The starting design is a nanobody (VHH) that sits against the β-strands of its target, an (S)-ureidoglycine aminohydrolase cupin domain-containing protein from Pseudomonadota.

Target sequence: MTQIIVDHNPSEEKLKQLGVSSWSIWDCAPSKFPLNFDSATESAYVLEGEIHVTPQGGETVVIKAGDFVVFPKGLKSNWEVTKQLKKHYKHS

Starting nanobody: QVQLVESGGGLVQPRGSLRLSCAASGFSVSSTNMSWYRQAPGKEREMVSTIMQDGTTTNYSDSVKGRFTISRDNAKNTVYLHMNSLKPEDTAVYYCNAYQINGHPWGQGTQVTVSS

The two are predicted to dock like this:
């Protein structure tokens, strides 16, 4: 099972070192959809909103504004955007 | 190997319509969320619409809701943006983008100009 890693209180130093402010932005209205990470790992920093991400065979992870998250390559998941989402993200 | 090519832009009158196309190669458009972004002169690039990997869930910015429709044709490996009721503020270069593909590829853009 691939594991979602969440840092609920990322330091400004961490975010600056990673260059998060230069990453692309993705917006998403409240919705539910499958989302699979077959090709790459995603790192993201949530600027606004909230998502509930349920890995196949795993427990739901709640990710909110201010959280830094890693969705590992190979993750198969179902997303529920519960509040209008805006996030920085980068694939590697 | 991965490439996105936008087309269909042009000069159009207010309240007019255009259809933009994004032809993909090197990956399947059904394997990823696909998005349209736009960038007007002097402004940051902003998201316009996304069609999710499932091909049925769609998302739109508030500025285009009700006027634009995103769609996908898996057989042609192409994503479309159908733009209706165009306004001068829709003037921008429009880009498509593949969300889950490594490198987060962008196309070269296609210019849309709505005359005032």
């Amino acid at each position: 099972m691939t594991q979602i890693i969440v840092d609920h209180n990322p330091s400004e130093e961490k975010l600056k070192q990673l260059g998060v402010s230069s990453w692309s932005i993705w917006d998403c209205a409240p919705s539910k959809f499958p989302l699979n990470f077959d090709s790459a790992t995603e790192s993201a920093y949530v600027l606004e909103g909230e998502i509930h991400v349920t890995p196949q065979g795993g427990e739901t992870v709640v990710i909110k504004a201010g959280d830094f998250v890693v969705f590992p390559k190979g993750l198969k998941s179902n997303w529920e955007v519960t509040k209008q989402l805006k996030k920085h993200y980068k694939h590697s | 190997q991965v490439q996105l090519v936008e087309s269909g832009g042009g000069l159009v009158q207010p309240r007019g319509s255009l259809r933009l196309s994004c032809a993909a190669s090197g990956f399947s458009v059904s394997s990823t969320n696909m998005s349209w972004y736009r960038q007007a002169p002097g402004k940051e690039r902003e998201m316009v619409s996304t069609i999710m990997q499932d091909g049925t869930t769609t998302n739109y910015s508030d500025s285009v809701k009700g006027r634009f429709t995103i769609s996908r044709d898996n057989a042609k490996n192409t994503v479309y943006l159908h733009m209706n009721s165009l306004k001068p503020e829709d003037t921008a270069v429009y880009y498509c983008n593949a969300y889950q593909i490594n490198g987060h590829p962008w196309g070269q853009g296609t210019q849309v100009t709505v005359s005032s």

All structures and outcomes here are computed predictions, and none was measured at the bench. Numbering runs sequentially along each chain, without an antibody scheme.

From CDR3, binder Y99 lies against target W26, L35, Y89 and H91 and hydrogen-bonds to target E42 and K87. From CDR2, binder M52 rests on the rings of target W26 and F33, while binder Q53 and N59 hydrogen-bond to the target backbone. The framework also takes part, with Y37 bonding to the backbone of target I25 and M47 leaning on target D27. Every substitution is in the binder, and each candidate is built from and compared with the reference, the best design so far.

Candidate 1 combines M52→L in CDR2 with N97→S in CDR3. The methionine contacts target W26 and F33, and the asparagine only grazes target Y89. The pair is computed to be strongly unfavorable, and the starting design remains the reference. No reliable binding arrangement emerges, so contacts cannot explain the loss, and neither substitution can be blamed individually.

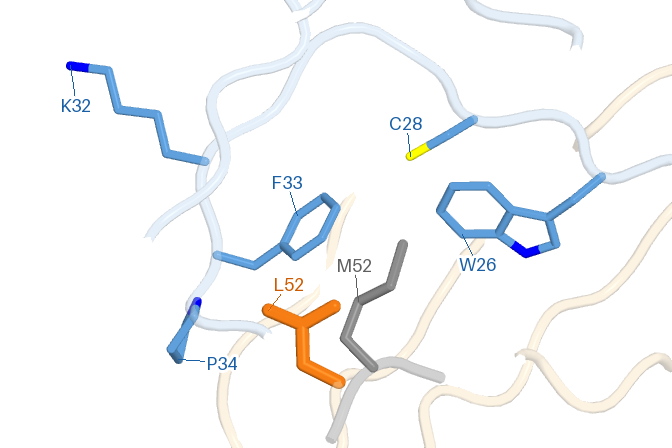
M52→L near target W26 and F33, with the old side chain in gray, the new one in orange and target residues in blue. In every panel, a dashed line is a polar contact in that particular model; the text goes by what most predictions agree on, which may be fewer bonds.

Candidate 2 carries N33→I in CDR1 and Q100→P in CDR3. The asparagine just reaches target W26 and L35, and the glutamine rests on L35. Predicted affinity increases greatly, and this becomes the reference. Binder I33 now sits against target W26 and F33, while P100 keeps the contact with target L35. Elsewhere, the hydrogen bond from Y37 moves along the target backbone from I25 to D27, that from Q53 moves from target N36 to P34, and M52 leaves target W26. Isoleucine probably suits the aromatic patch better than a polar amide, and proline may stiffen CDR3, but their contributions cannot be separated.

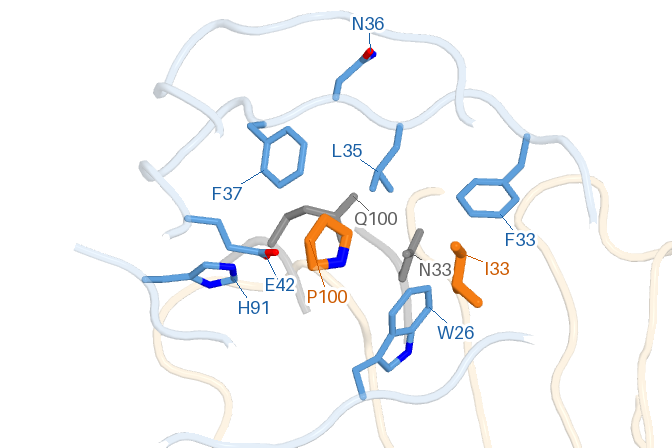
N33→I and Q100→P with target W26, F33, L35 and F37.

Candidate 3 makes Q53→Y in CDR2, where the glutamine hydrogen-bonds to the backbone of target P34. It underperforms in silico by a wide margin. The tyrosine lies against target F33 and P34 without that bond, and a backbone hydrogen bond from binder I101 to target H91 also disappears. A bulky ring may fit this spot less well than a slender, flexible amide.

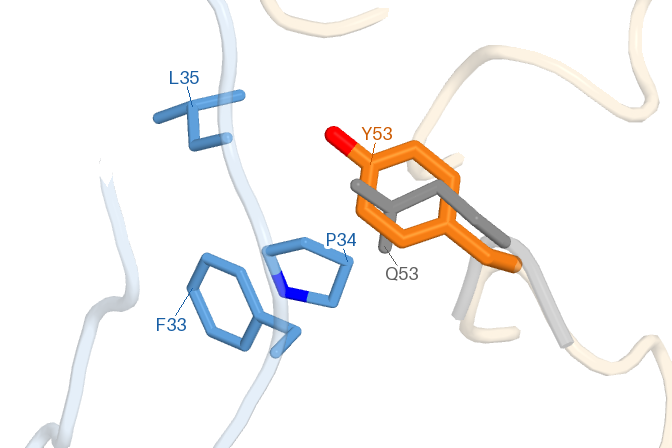
Q53→Y beside target F33, P34 and L35.

Candidate 4 tries M52→I, at the CDR2 position that now touches only target F33. The substitution is predicted to be tolerated, with essentially no change, and is not carried forward. Isoleucine meets the same ring, which suggests that one medium-sized aliphatic side chain can stand in for another here.

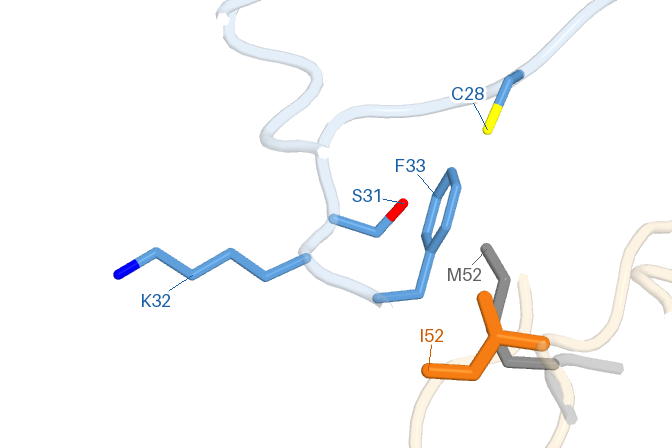
M52→I near target C28, S31 and F33.

Candidate 5 pairs Y99→R with I101→V in CDR3. The tyrosine nestles among target W26, L35, E42, K87 and Y89, hydrogen-bonding to E42 and K87, and the isoleucine's backbone bonds to target H91. This is a much poorer predicted binder and is set aside. The prediction gives it no dependable placement. Loss of the well-connected tyrosine is a plausible cause, although the valine may contribute.

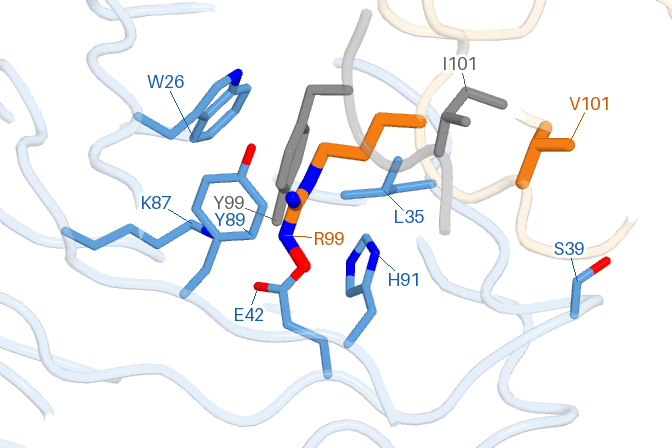
Y99→R and I101→V with target W26, E42, K87 and H91.

Candidate 6 joins Q53→Y to I101→P. The glutamine bonds to the backbone of target P34, and the isoleucine bonds through its own backbone to target H91. Predicted affinity decreases sharply, so the reference stands. This time Y53 keeps a hydrogen bond to target P34 while contacting F33 and P34. Binder P101 touches target H91 without the backbone bond, and N102 trades contact with target A40 for a hydrogen bond to target S39. Both Y53 candidates thus lose the H91 bond, but the cost here could come from tyrosine's bulk, proline's constrained backbone or both.

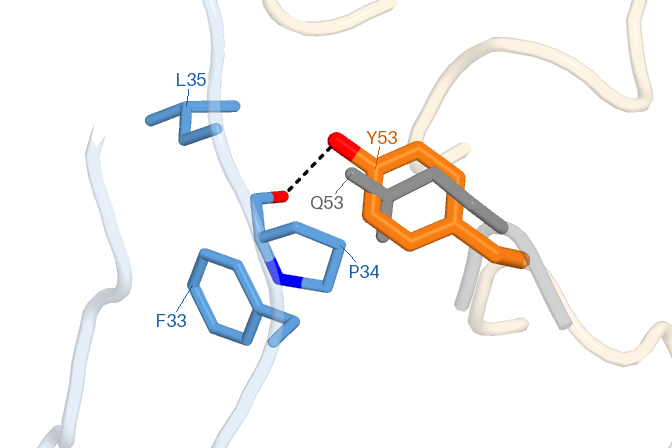
Q53→Y with target F33, P34 and L35.

Candidate 7 applies M52→L alone, replacing the methionine that rests on target F33. It outperforms the reference in silico and takes its place. Leucine touches the same residue, so the contacts do not explain the gain, though a less flexible side chain of suitable shape may fit the ring better. The loss in candidate 1 therefore probably reflects N97→S or the different surroundings of the starting design.

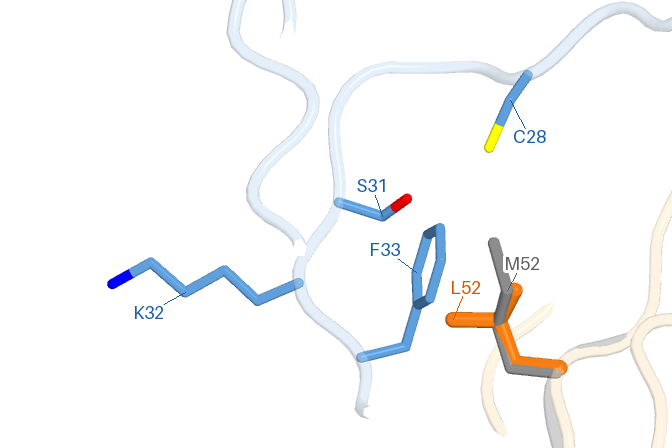
M52→L near target C28, S31 and F33.

Candidate 8 introduces I101→R and G103→D in CDR3. In the new reference, the isoleucine only brushes target H91, and the glycine has no consistent target partner. The combination is computed to be unfavorable and is dropped. Arginine still only brushes H91, and aspartate finds no lasting contact. Two charges without target partners may be a burden, or the loop may need glycine's flexibility.

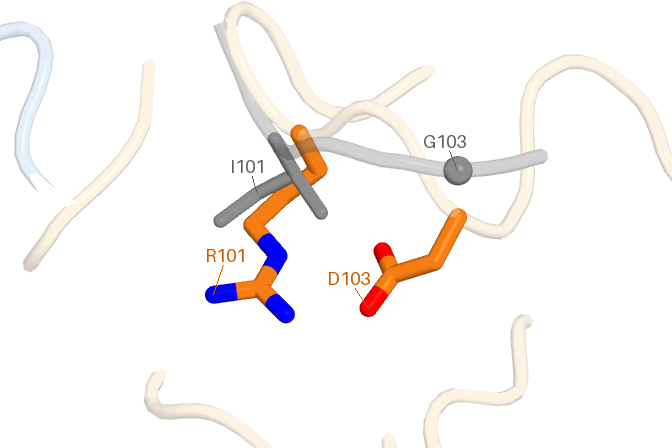
I101→R and G103→D, with no target residue close enough to be drawn.

Candidate 9 makes L52→F, exchanging the CDR2 leucine on target F33 for an aromatic residue. This is predicted to be severely damaging, and leucine stays. The phenylalanine reaches target C28 and S31 as well as F33, while binder N102 loses contact with target A40. The ring may be too large for a site that accepts methionine, isoleucine and leucine. Touching more residues does not guarantee a better fit.

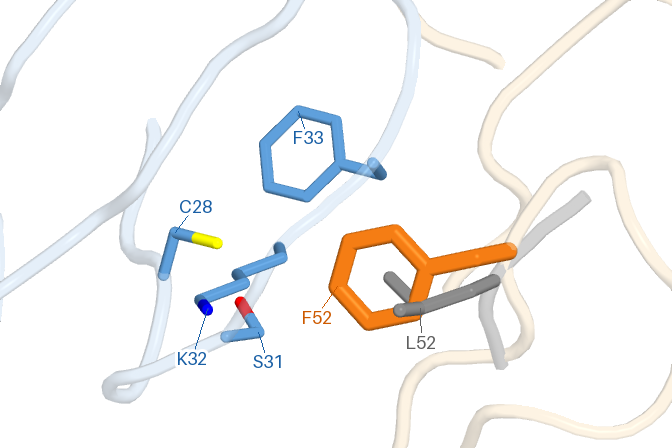
L52→F beside target C28, S31 and F33.

Candidate 10 combines I33→P in CDR1 with I101→A in CDR3. The first isoleucine lies on target W26 and F33, and the second skims target H91. The candidate underperforms heavily in silico and is not kept. The nanobody shifts on the target: P33 contacts target F33 and L35 but not W26, and framework Y37 loses its hydrogen bonds and packing with target D27. Binder A101 does make a backbone bond to target H91. Proline may reshape CDR1 and unseat the framework, though its effect is not isolated.

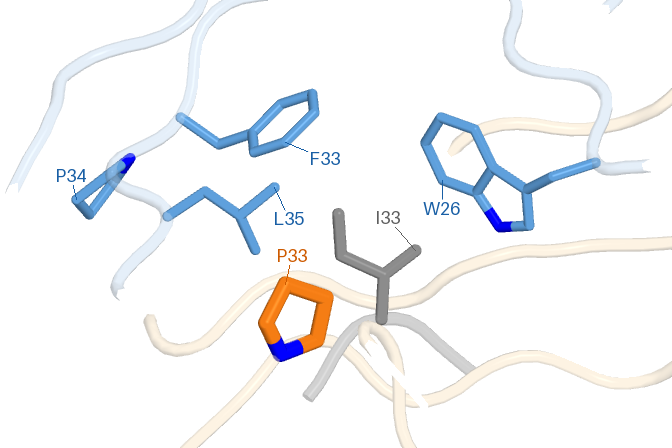
I33→P with target W26, F33 and L35.

Candidate 11 carries N97→V and P100→N in CDR3. The asparagine makes marginal contact with target W26 and Y89, and the proline sits against target L35 and F37. A large decrease in predicted affinity leaves the reference unchanged. Binder V97 grazes target Y89, while N100 keeps both of proline's partners and adds a hydrogen bond to the backbone of target N36. These contacts do not account for the loss, which may involve the shape or rigidity of the loop.

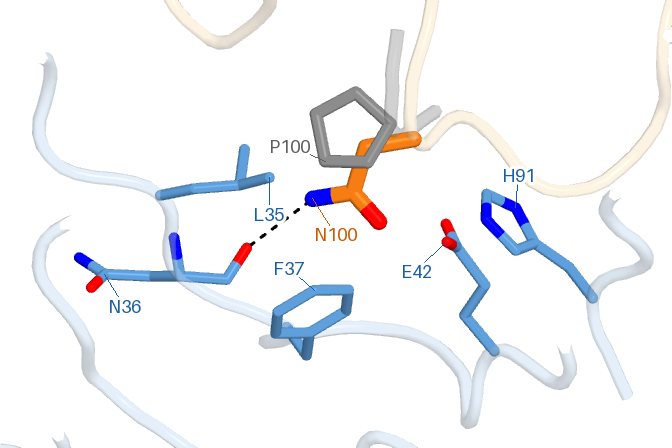
P100→N beside target L35, N36 and F37.

Candidate 12 makes Y99→D alone, at the CDR3 tyrosine that contacts target W26, L35 and Y89 and bonds to E42 and K87. It is computed to be highly unfavorable and is discarded. No trustworthy complex is obtained. Aspartate is probably too small and polar to replace the ring, and its charge may be unwelcome near target E42.

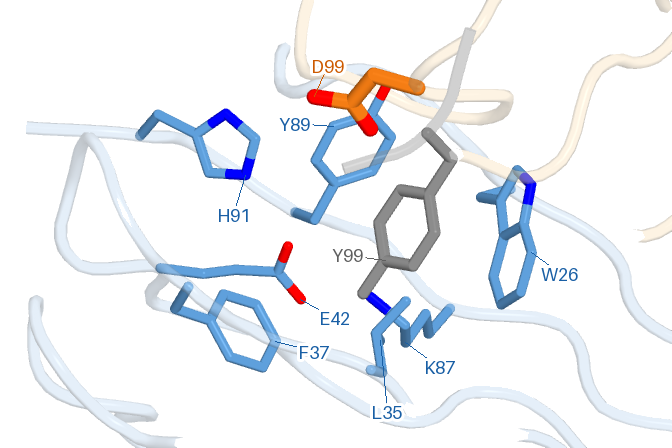
Y99→D laid onto the reference's pose, with target W26, L35, E42 and K87.

Candidate 13 pairs N97→D with Y99→F. The asparagine lightly touches target W26 and Y89, and the tyrosine supplies both ring packing and the bonds to target E42 and K87. The result is a far poorer predicted binder, and neither substitution is kept. Its position on the target is uncertain. Phenylalanine retains the ring but lacks the hydroxyl, which suggests that those bonds matter, although the new charge at binder position 97 could also be responsible.

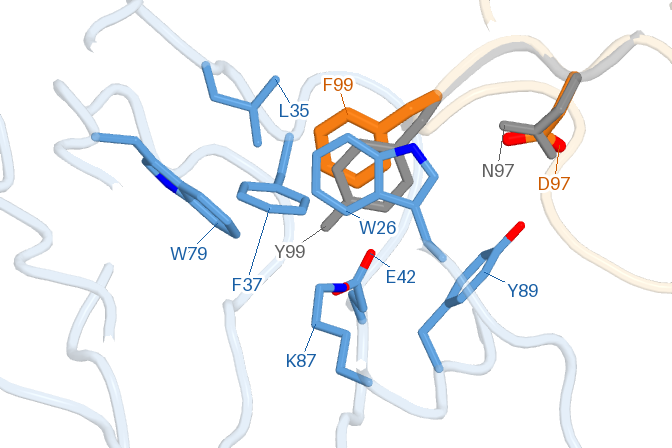
N97→D and Y99→F overlaid on the reference's pose, with target W26, E42, K87 and Y89.

Candidate 14 tests P100→I, where the CDR3 proline rests on target L35 and F37. Predicted affinity decreases steeply, so proline is retained. The prediction settles on no convincing binding mode. Since isoleucine is also nonpolar, hydrophobicity alone seems insufficient, and proline's compact ring or backbone restraint probably matters.

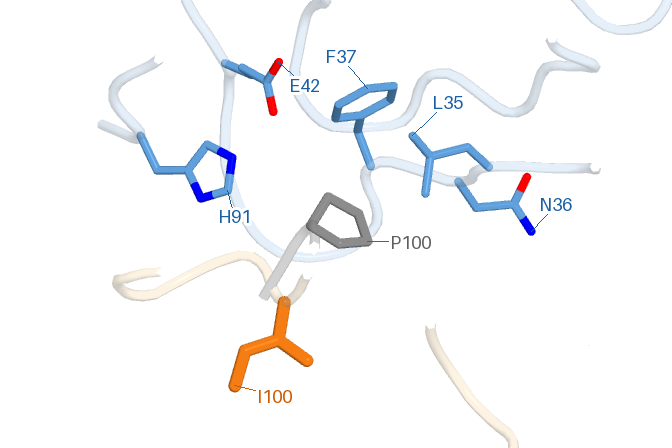
P100→I near target L35, N36 and F37.

Candidate 15 changes two CDR3 neighbors, Y99→Q and P100→L. Together the old residues cover target W26, L35, F37 and Y89 and bond to E42 and K87. The pair is predicted to be very damaging, and the reference holds. No new contacts can be assigned with confidence. Each position has already proved sensitive on its own, so either substitution might be enough.

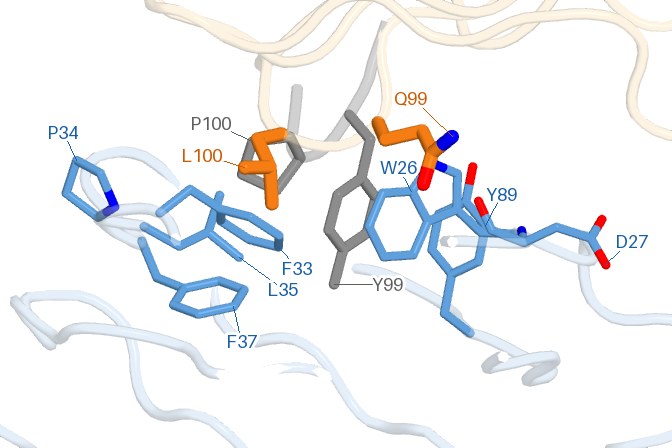
Y99→Q and P100→L placed on the reference's pose, with target W26, L35, F37 and Y89.

Candidate 16 makes Y99→K, replacing the tyrosine that bonds to target E42 and K87. It greatly underperforms in silico and is not adopted. The complex is again too uncertain to read. Lysine could in principle pair with target E42, but it lacks a flat surface for W26 and L35 and may be repelled by K87.

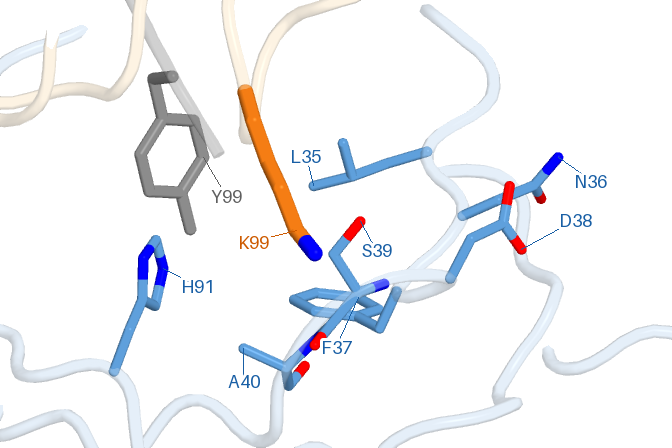
Y99→K with target L35, F37 and H91.

The best design overall is candidate 7, which carries N33→I, M52→L and Q100→P. It is a far better predicted binder than the starting nanobody, and its interface is modelled with confidence.

Final nanobody: QVQLVESGGGLVQPRGSLRLSCAASGFSVSSTIMSWYRQAPGKEREMVSTILQDGTTTNYSDSVKGRFTISRDNAKNTVYLHMNSLKPEDTAVYYCNAYPINGHPWGQGTQVTVSS

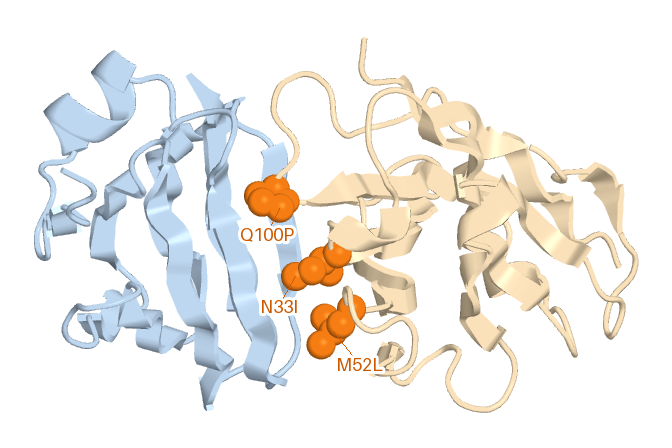
The whole final complex, with the target in pale blue, the binder in pale orange and side chains that differ from the start as orange spheres.

Against this target, the predictions favor nonpolar coverage of W26, F33, L35 and F37, supported by well-placed hydrogen bonds. At binder position 99 they favor tyrosine, whose ring lies on that surface while it bonds to target E42 and K87. Position 100 prefers proline against target L35 and F37. Isoleucine at position 33 covers target W26 and F33, although its benefit is seen only together with that proline. Position 52 prefers a medium-sized aliphatic side chain on target F33, with leucine the best of those tried. Around this core, the favored design keeps Q53 bonded to the backbone of target P34, and framework Y37 and M47 against target D27.

The predictions argue against replacing binder Y99 or P100 and against aromatic bulk at positions 52 and 53. Proline at 33 or 101, charges at 101 and 103, and substitutions at 97 also deserve caution, though these are tested only in pairs. Throughout, a well-fitting side chain appears to count for more in predicted binding than an added contact or hydrogen bond.